Client: My target is an acid phosphatase from Prasinovirus: MFGQAGPNDAAMFDIDDTLIWTNGEPNVPIIQLLHKMKALGYKIVIITARPGFDFAVQMTRRQLADYGIVYDYLGFTSAETKTLMKRRLGYNFVVSVGDMPTDWTDSKYYINTSSSGHNYGN

The starting design is a 67-residue minibinder: MSFHERLERLFRREAVALGASPEEAERMARIFSEFLGYFAKMPPEEGRANARELAKGLAEWLERQRQ

Backbone model:
Amino acid sequence: MFGQAGPNDAAMFDIDDTLIWTNGEPNVPIIQLLHKMKALGYKIVIITARPGFDFAVQMTRRQLADYGIVYDYLGFTSAETKTLMKRRLGYNFVVSVGDMPTDWTDSKYYINTSSSGHNYGN
Amino acid sequence: MSFHERLERLFRREAVALGASPEEAERMARIFSEFLGYFAKMPPEEGRANARELAKGLAEWLERQRQ
């Protein structure tokens, strides 16, 4: 589906209800997509609206590592400022994966994770 | 109601009492609940210690947002 990455191409992922469900379980299909994008050479950018205080950052890093989730960038910002963070990073975002419209900005493709299936209507 | 659902509701009420908007309180409560789910996979003593530390840090963070 996605081709080899160009030198500035990135894939953005949210954490909550995207890579990790509300009950703390990993969202295996989305984590597999993350790994596929990395193997294709994309920069992996994770941007979360989790509070960015030290303990939350520490536990977030631990949780991501425990679930085998790797990244080139991990940013903590409000949902409303995710677009600003993307622009400051300066990557070409080929896909943005998340459960909220604020995740889908400034990206060639978007994947909505708020439904457990796919964007195809049932 | 599950343990996680009870804590989420309690935290949401506390955040609103501290001046968070309803949307902020809801967002923080969901994040707190997600961490509690992760901590539940740990040995119980460790999980409870991490939950306590998270709750403390989150309360302090909310206080700083009001300043």

How does it sit?

Consultant: The structures and binding effects here are all computational predictions, with no experimental measurements behind them. The binder engages through helices 2 and 3. On helix 2, E34 pairs with target R50, F35 and F39 meet target M59, Y38 hydrogen-bonds to target D66, and K41 pairs with target E25. Helix 3 covers a hydrophobic patch formed by target P51, F53 and F55.

Client: What does the swap E53M do?

Consultant: It ties with the starting design in silico. Glutamate and methionine at this helix 3 position both rest against target F55, so the charge seems unimportant.

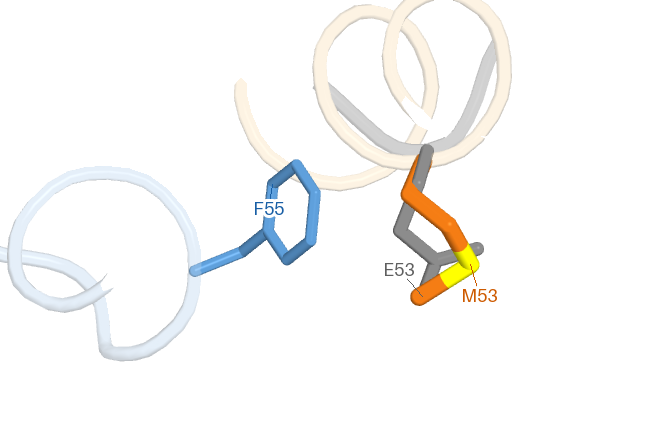
E53M beside target F55, with the old side chain gray, the new one orange and target residues blue. Each close-up shows one of several predicted models, with close polar atoms joined by dashes; the description keeps to bonds found in a majority of the models.

Client: And N50D?

Consultant: That mutant underperforms badly in silico. N50 on helix 3 lies against target F55, but with aspartate the binder has no reliable predicted placement. A negative charge may be costly beside that ring.

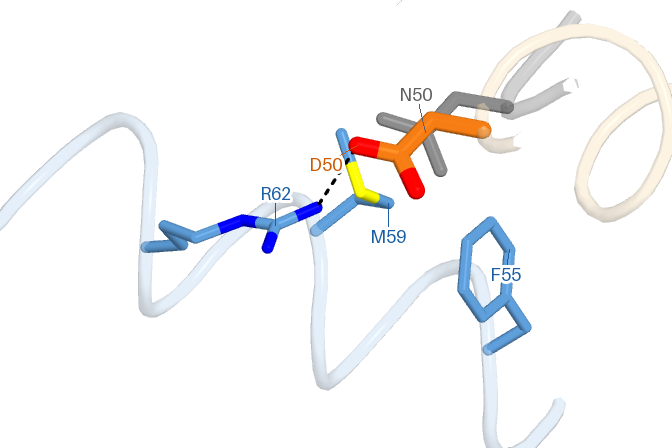
N50D with target F55, M59 and R62.

Client: How about R64Y?

Consultant: It comes out level. On helix 3, arginine only grazes target F53, and tyrosine makes no lasting contact.

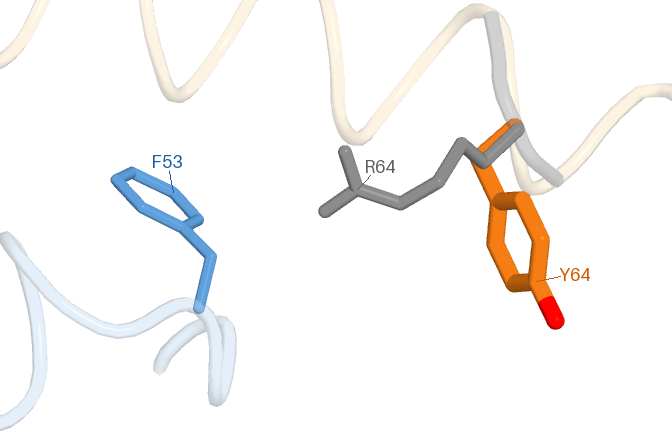
R64Y with target F53.

Client: What happens with E34P?

Consultant: It outperforms the start by a wide margin in silico and becomes the parent sequence for subsequent swaps. On helix 2, E34 forms a salt bridge with target R50 but sits near the negative target D16. Proline gives up the bridge, keeps contact with target T22 and gains a backbone hydrogen bond to target Q63. Binder H4 now reaches target N23, and binder F32 meets target P51 and F53, while binder I31 slips from P51. Relief of charge repulsion plausibly helps, though proline's shape may also contribute.

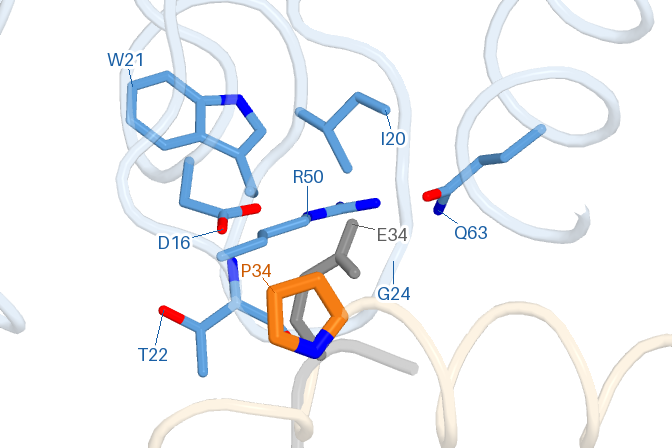
E34P with target D16, T22, R50, Q63 and nearby residues.

Client: What about F39D?

Consultant: This swap underperforms the parent sequence. The helix 2 phenylalanine leans on target M59, which aspartate hardly reaches. Binder Y38 picks up contact with M59, apparently too little to replace the lost hydrophobic cover.

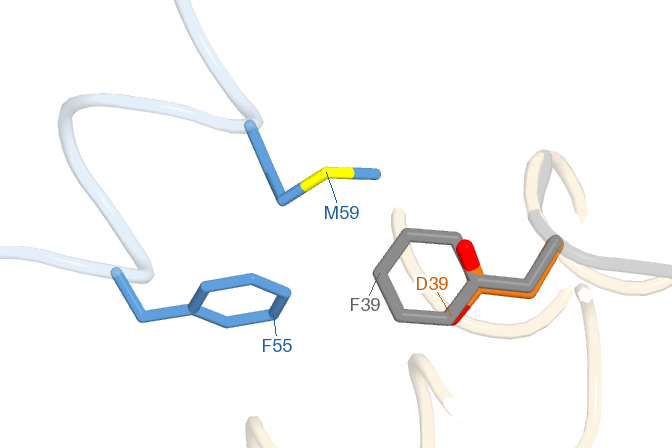
F39D with target F55 and M59.

Client: And Y38K?

Consultant: The mutant matches its parent in silico. Tyrosine on helix 2 lies along target R62, Q63 and D66, hydrogen-bonding to D66. Lysine makes a salt bridge to that same aspartate, which may compensate. Binder I31 and F32 gain contacts, while those to target T22 and N23 are lost. Tyrosine stays.

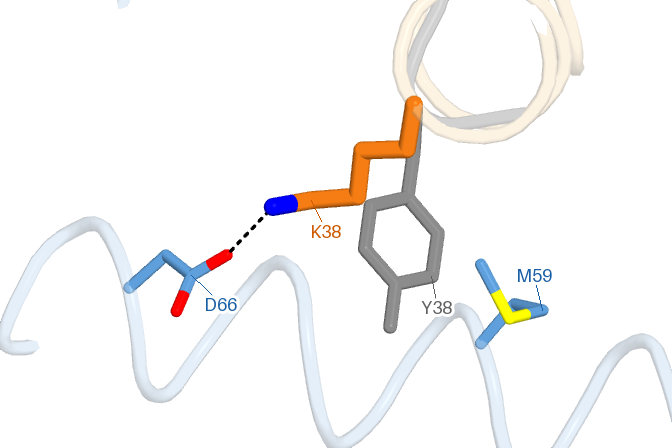
Y38K with target M59 and D66, the old binder overlaid on the new pose.

Client: How does W61Y fare?

Consultant: About the same as the parent sequence. Tryptophan on helix 3 spans target P51 and F53. The smaller ring keeps only F53, which seems sufficient.

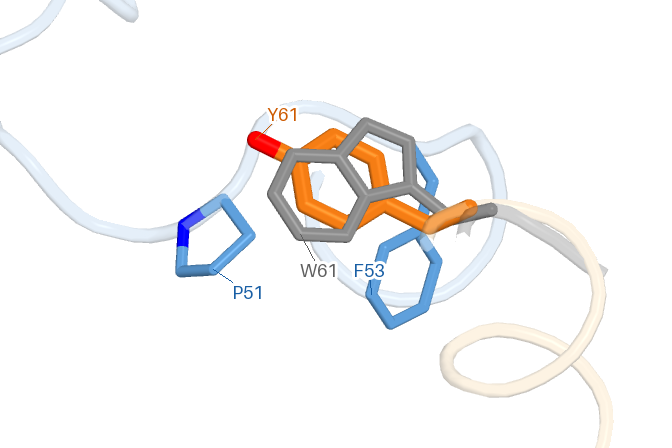
W61Y with target P51 and F53.

Client: What does N50Y do?

Consultant: It underperforms in silico. Tyrosine keeps asparagine's contact with target F55 and adds a hydrogen bond to target R62, so the contacts don't explain the decline.

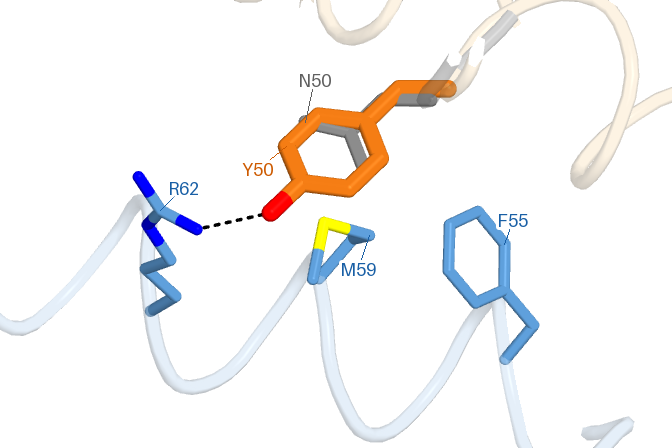
N50Y with target F55, M59 and R62.

Client: And R64K?

Consultant: The result is a tie. Lysine loses arginine's faint touch on target F53, while binder S33 settles against target T22. Position 64 looks peripheral.

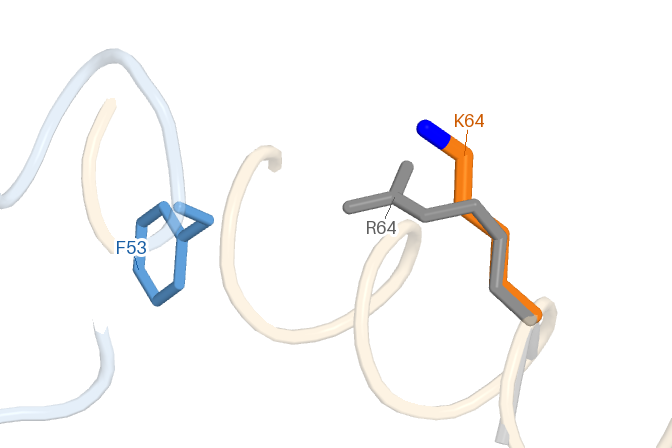
R64K with target F53.

Client: What about I31N?

Consultant: It makes no real difference in silico. In this parent, the helix 2 isoleucine only brushes target D16 and P51, so little seems lost when asparagine holds no contact.

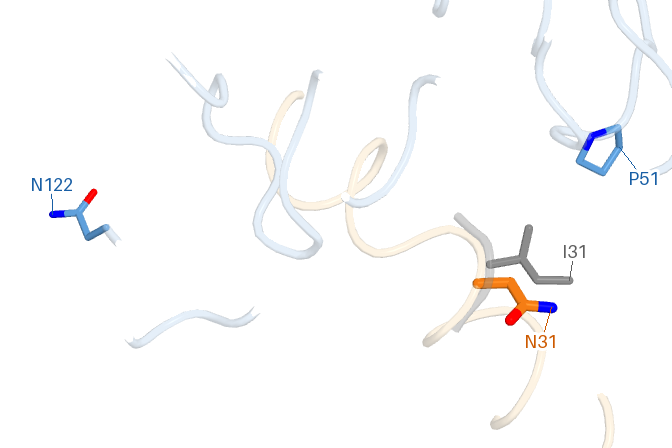
I31N with target P51 and N122.

Client: How does G37Y compare?

Consultant: It runs even with the parent sequence. Glycine on helix 2 skims target N23 and G24, whereas tyrosine rests against N23. That gain may be offset as binder H4 leaves N23 and binder K41 loses its hydrogen bond to target Y67.

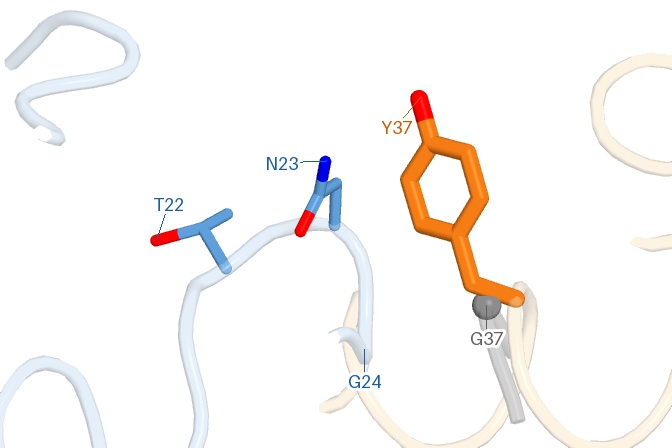
G37Y with target T22, N23 and G24.

Client: And Y38F?

Consultant: This mutant underperforms by a wide margin in silico. The ring still lies along target R62, Q63 and D66, but without the hydroxyl it cannot hydrogen-bond to D66. Since lysine is tolerated here, the likely requirement is a polar partner for that aspartate.

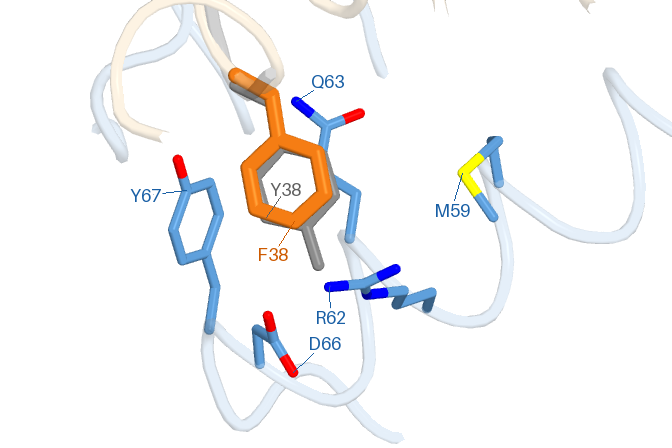
Y38F with target M59, R62, Q63, D66 and Y67.

Client: What happens with G57I?

Consultant: It underperforms its parent. Glycine on helix 3 scarcely meets target F53, while isoleucine contacts both F53 and F55, and binder F39 also reaches F55. However, helix 2 loses hydrogen bonds to target Q63 and Y67 and contact with target T60. Added bulk may lever the binder away from those partners.

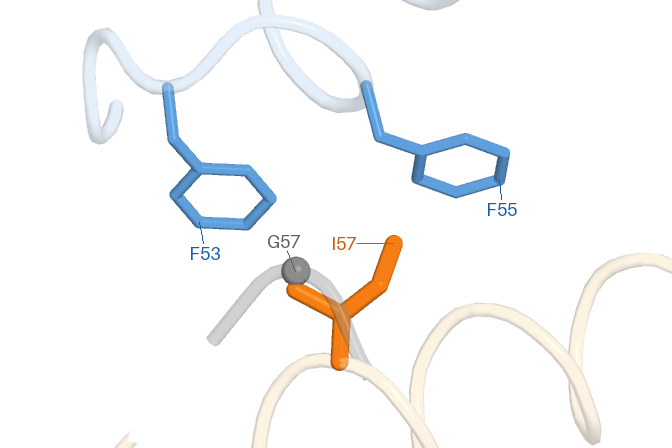
G57I with target F53 and F55.

Client: How about L58A?

Consultant: In silico it outperforms the parent sequence, so it is carried forward alongside E34P. Alanine on helix 3 keeps leucine's contact with target F53, and binder I31 regains target P51. The smaller side chain may let the binder settle more comfortably against that loop.

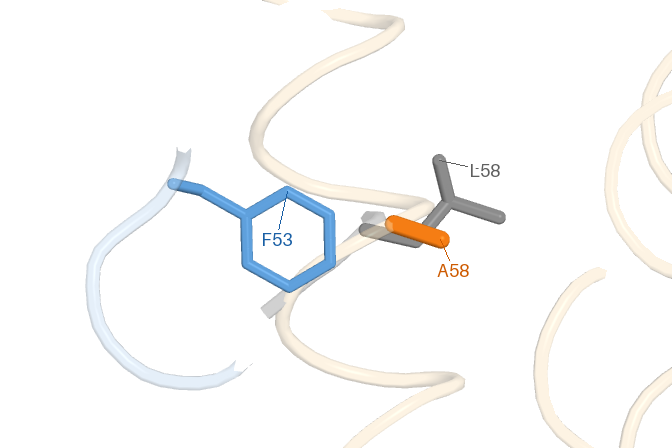
L58A with target F53.

Client: And G37A?

Consultant: That swap underperforms the new parent. Glycine grazes target N23, alanine only grazes N23 and G24, and binder H4 loses its contact with N23. Tyrosine also displaces that contact but supplies its own, which may explain why it breaks even, albeit in an earlier parent.

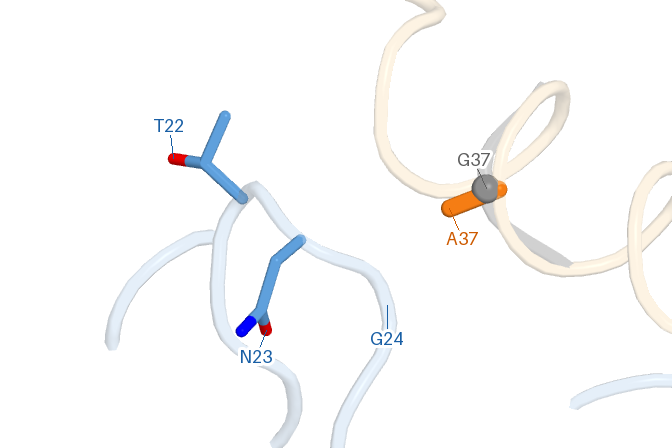
G37A with target T22, N23 and G24.

Client: What does L54V do?

Consultant: It holds level in silico. Both side chains sit against target F53 and F55 from helix 3, and leucine stays.

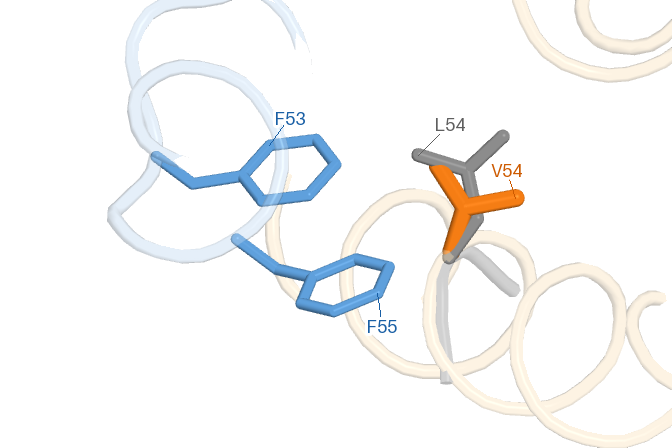
L54V with target F53 and F55.

Client: And F35I?

Consultant: This mutant outperforms the parent sequence in silico and is kept. Phenylalanine on helix 2 touches target R50, A56, M59 and T60, while isoleucine retains only R50. Elsewhere, binder P34 gains target D16, binder Y38 gains target Y67, and binder L54 gains target A56. Less bulk here may allow a closer fit around it.

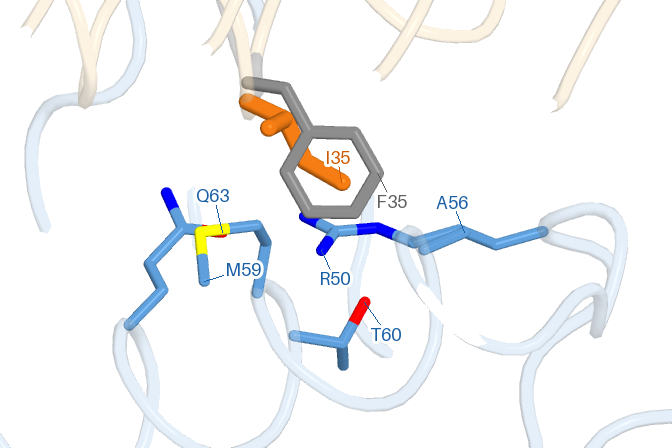
F35I with target R50, A56, M59, T60 and Q63.

Client: Which design comes out best overall?

Consultant: The one combining E34P, F35I and L58A. It far outperforms the start in silico, and its interface is predicted with confidence.

Its sequence is: MSFHERLERLFRREAVALGASPEEAERMARIFSPILGYFAKMPPEEGRANARELAKGAAEWLERQRQ

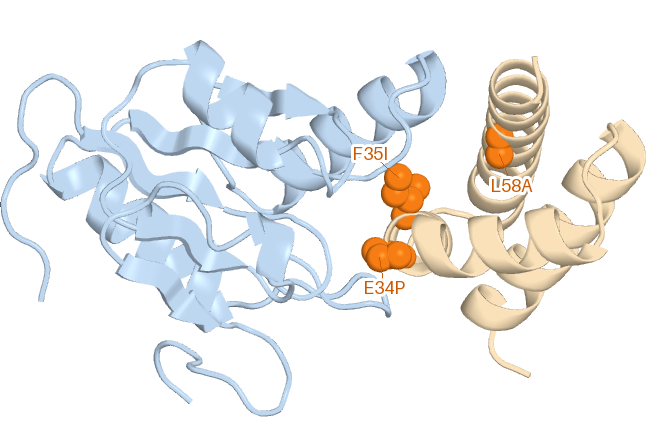
The final complex, with the target pale blue, the binder pale orange and the side chains changed by E34P, F35I and L58A as orange spheres.

Client: What does this target want from a binder?

Consultant: The predictions favor a hydrogen-bond donor or positive charge at binder position 38, facing target D66, and proline over glutamate at 34, near target D16. They favor hydrophobic cover for target M59 from position 39, and for target P51, F53 and F55 from positions 32, 54, 58 and 61. Binder K41 and E46 keep modelled salt bridges to target E25 and R62, though no swap tests them.

Modest size is often preferred: isoleucine at binder position 35, alanine at 58, glycine at 57 and asparagine at 50. The predictions argue against aspartate at 39 or 50, phenylalanine at 38, alanine at 37, and extra bulk at 50 or 57, even where that bulk adds contacts.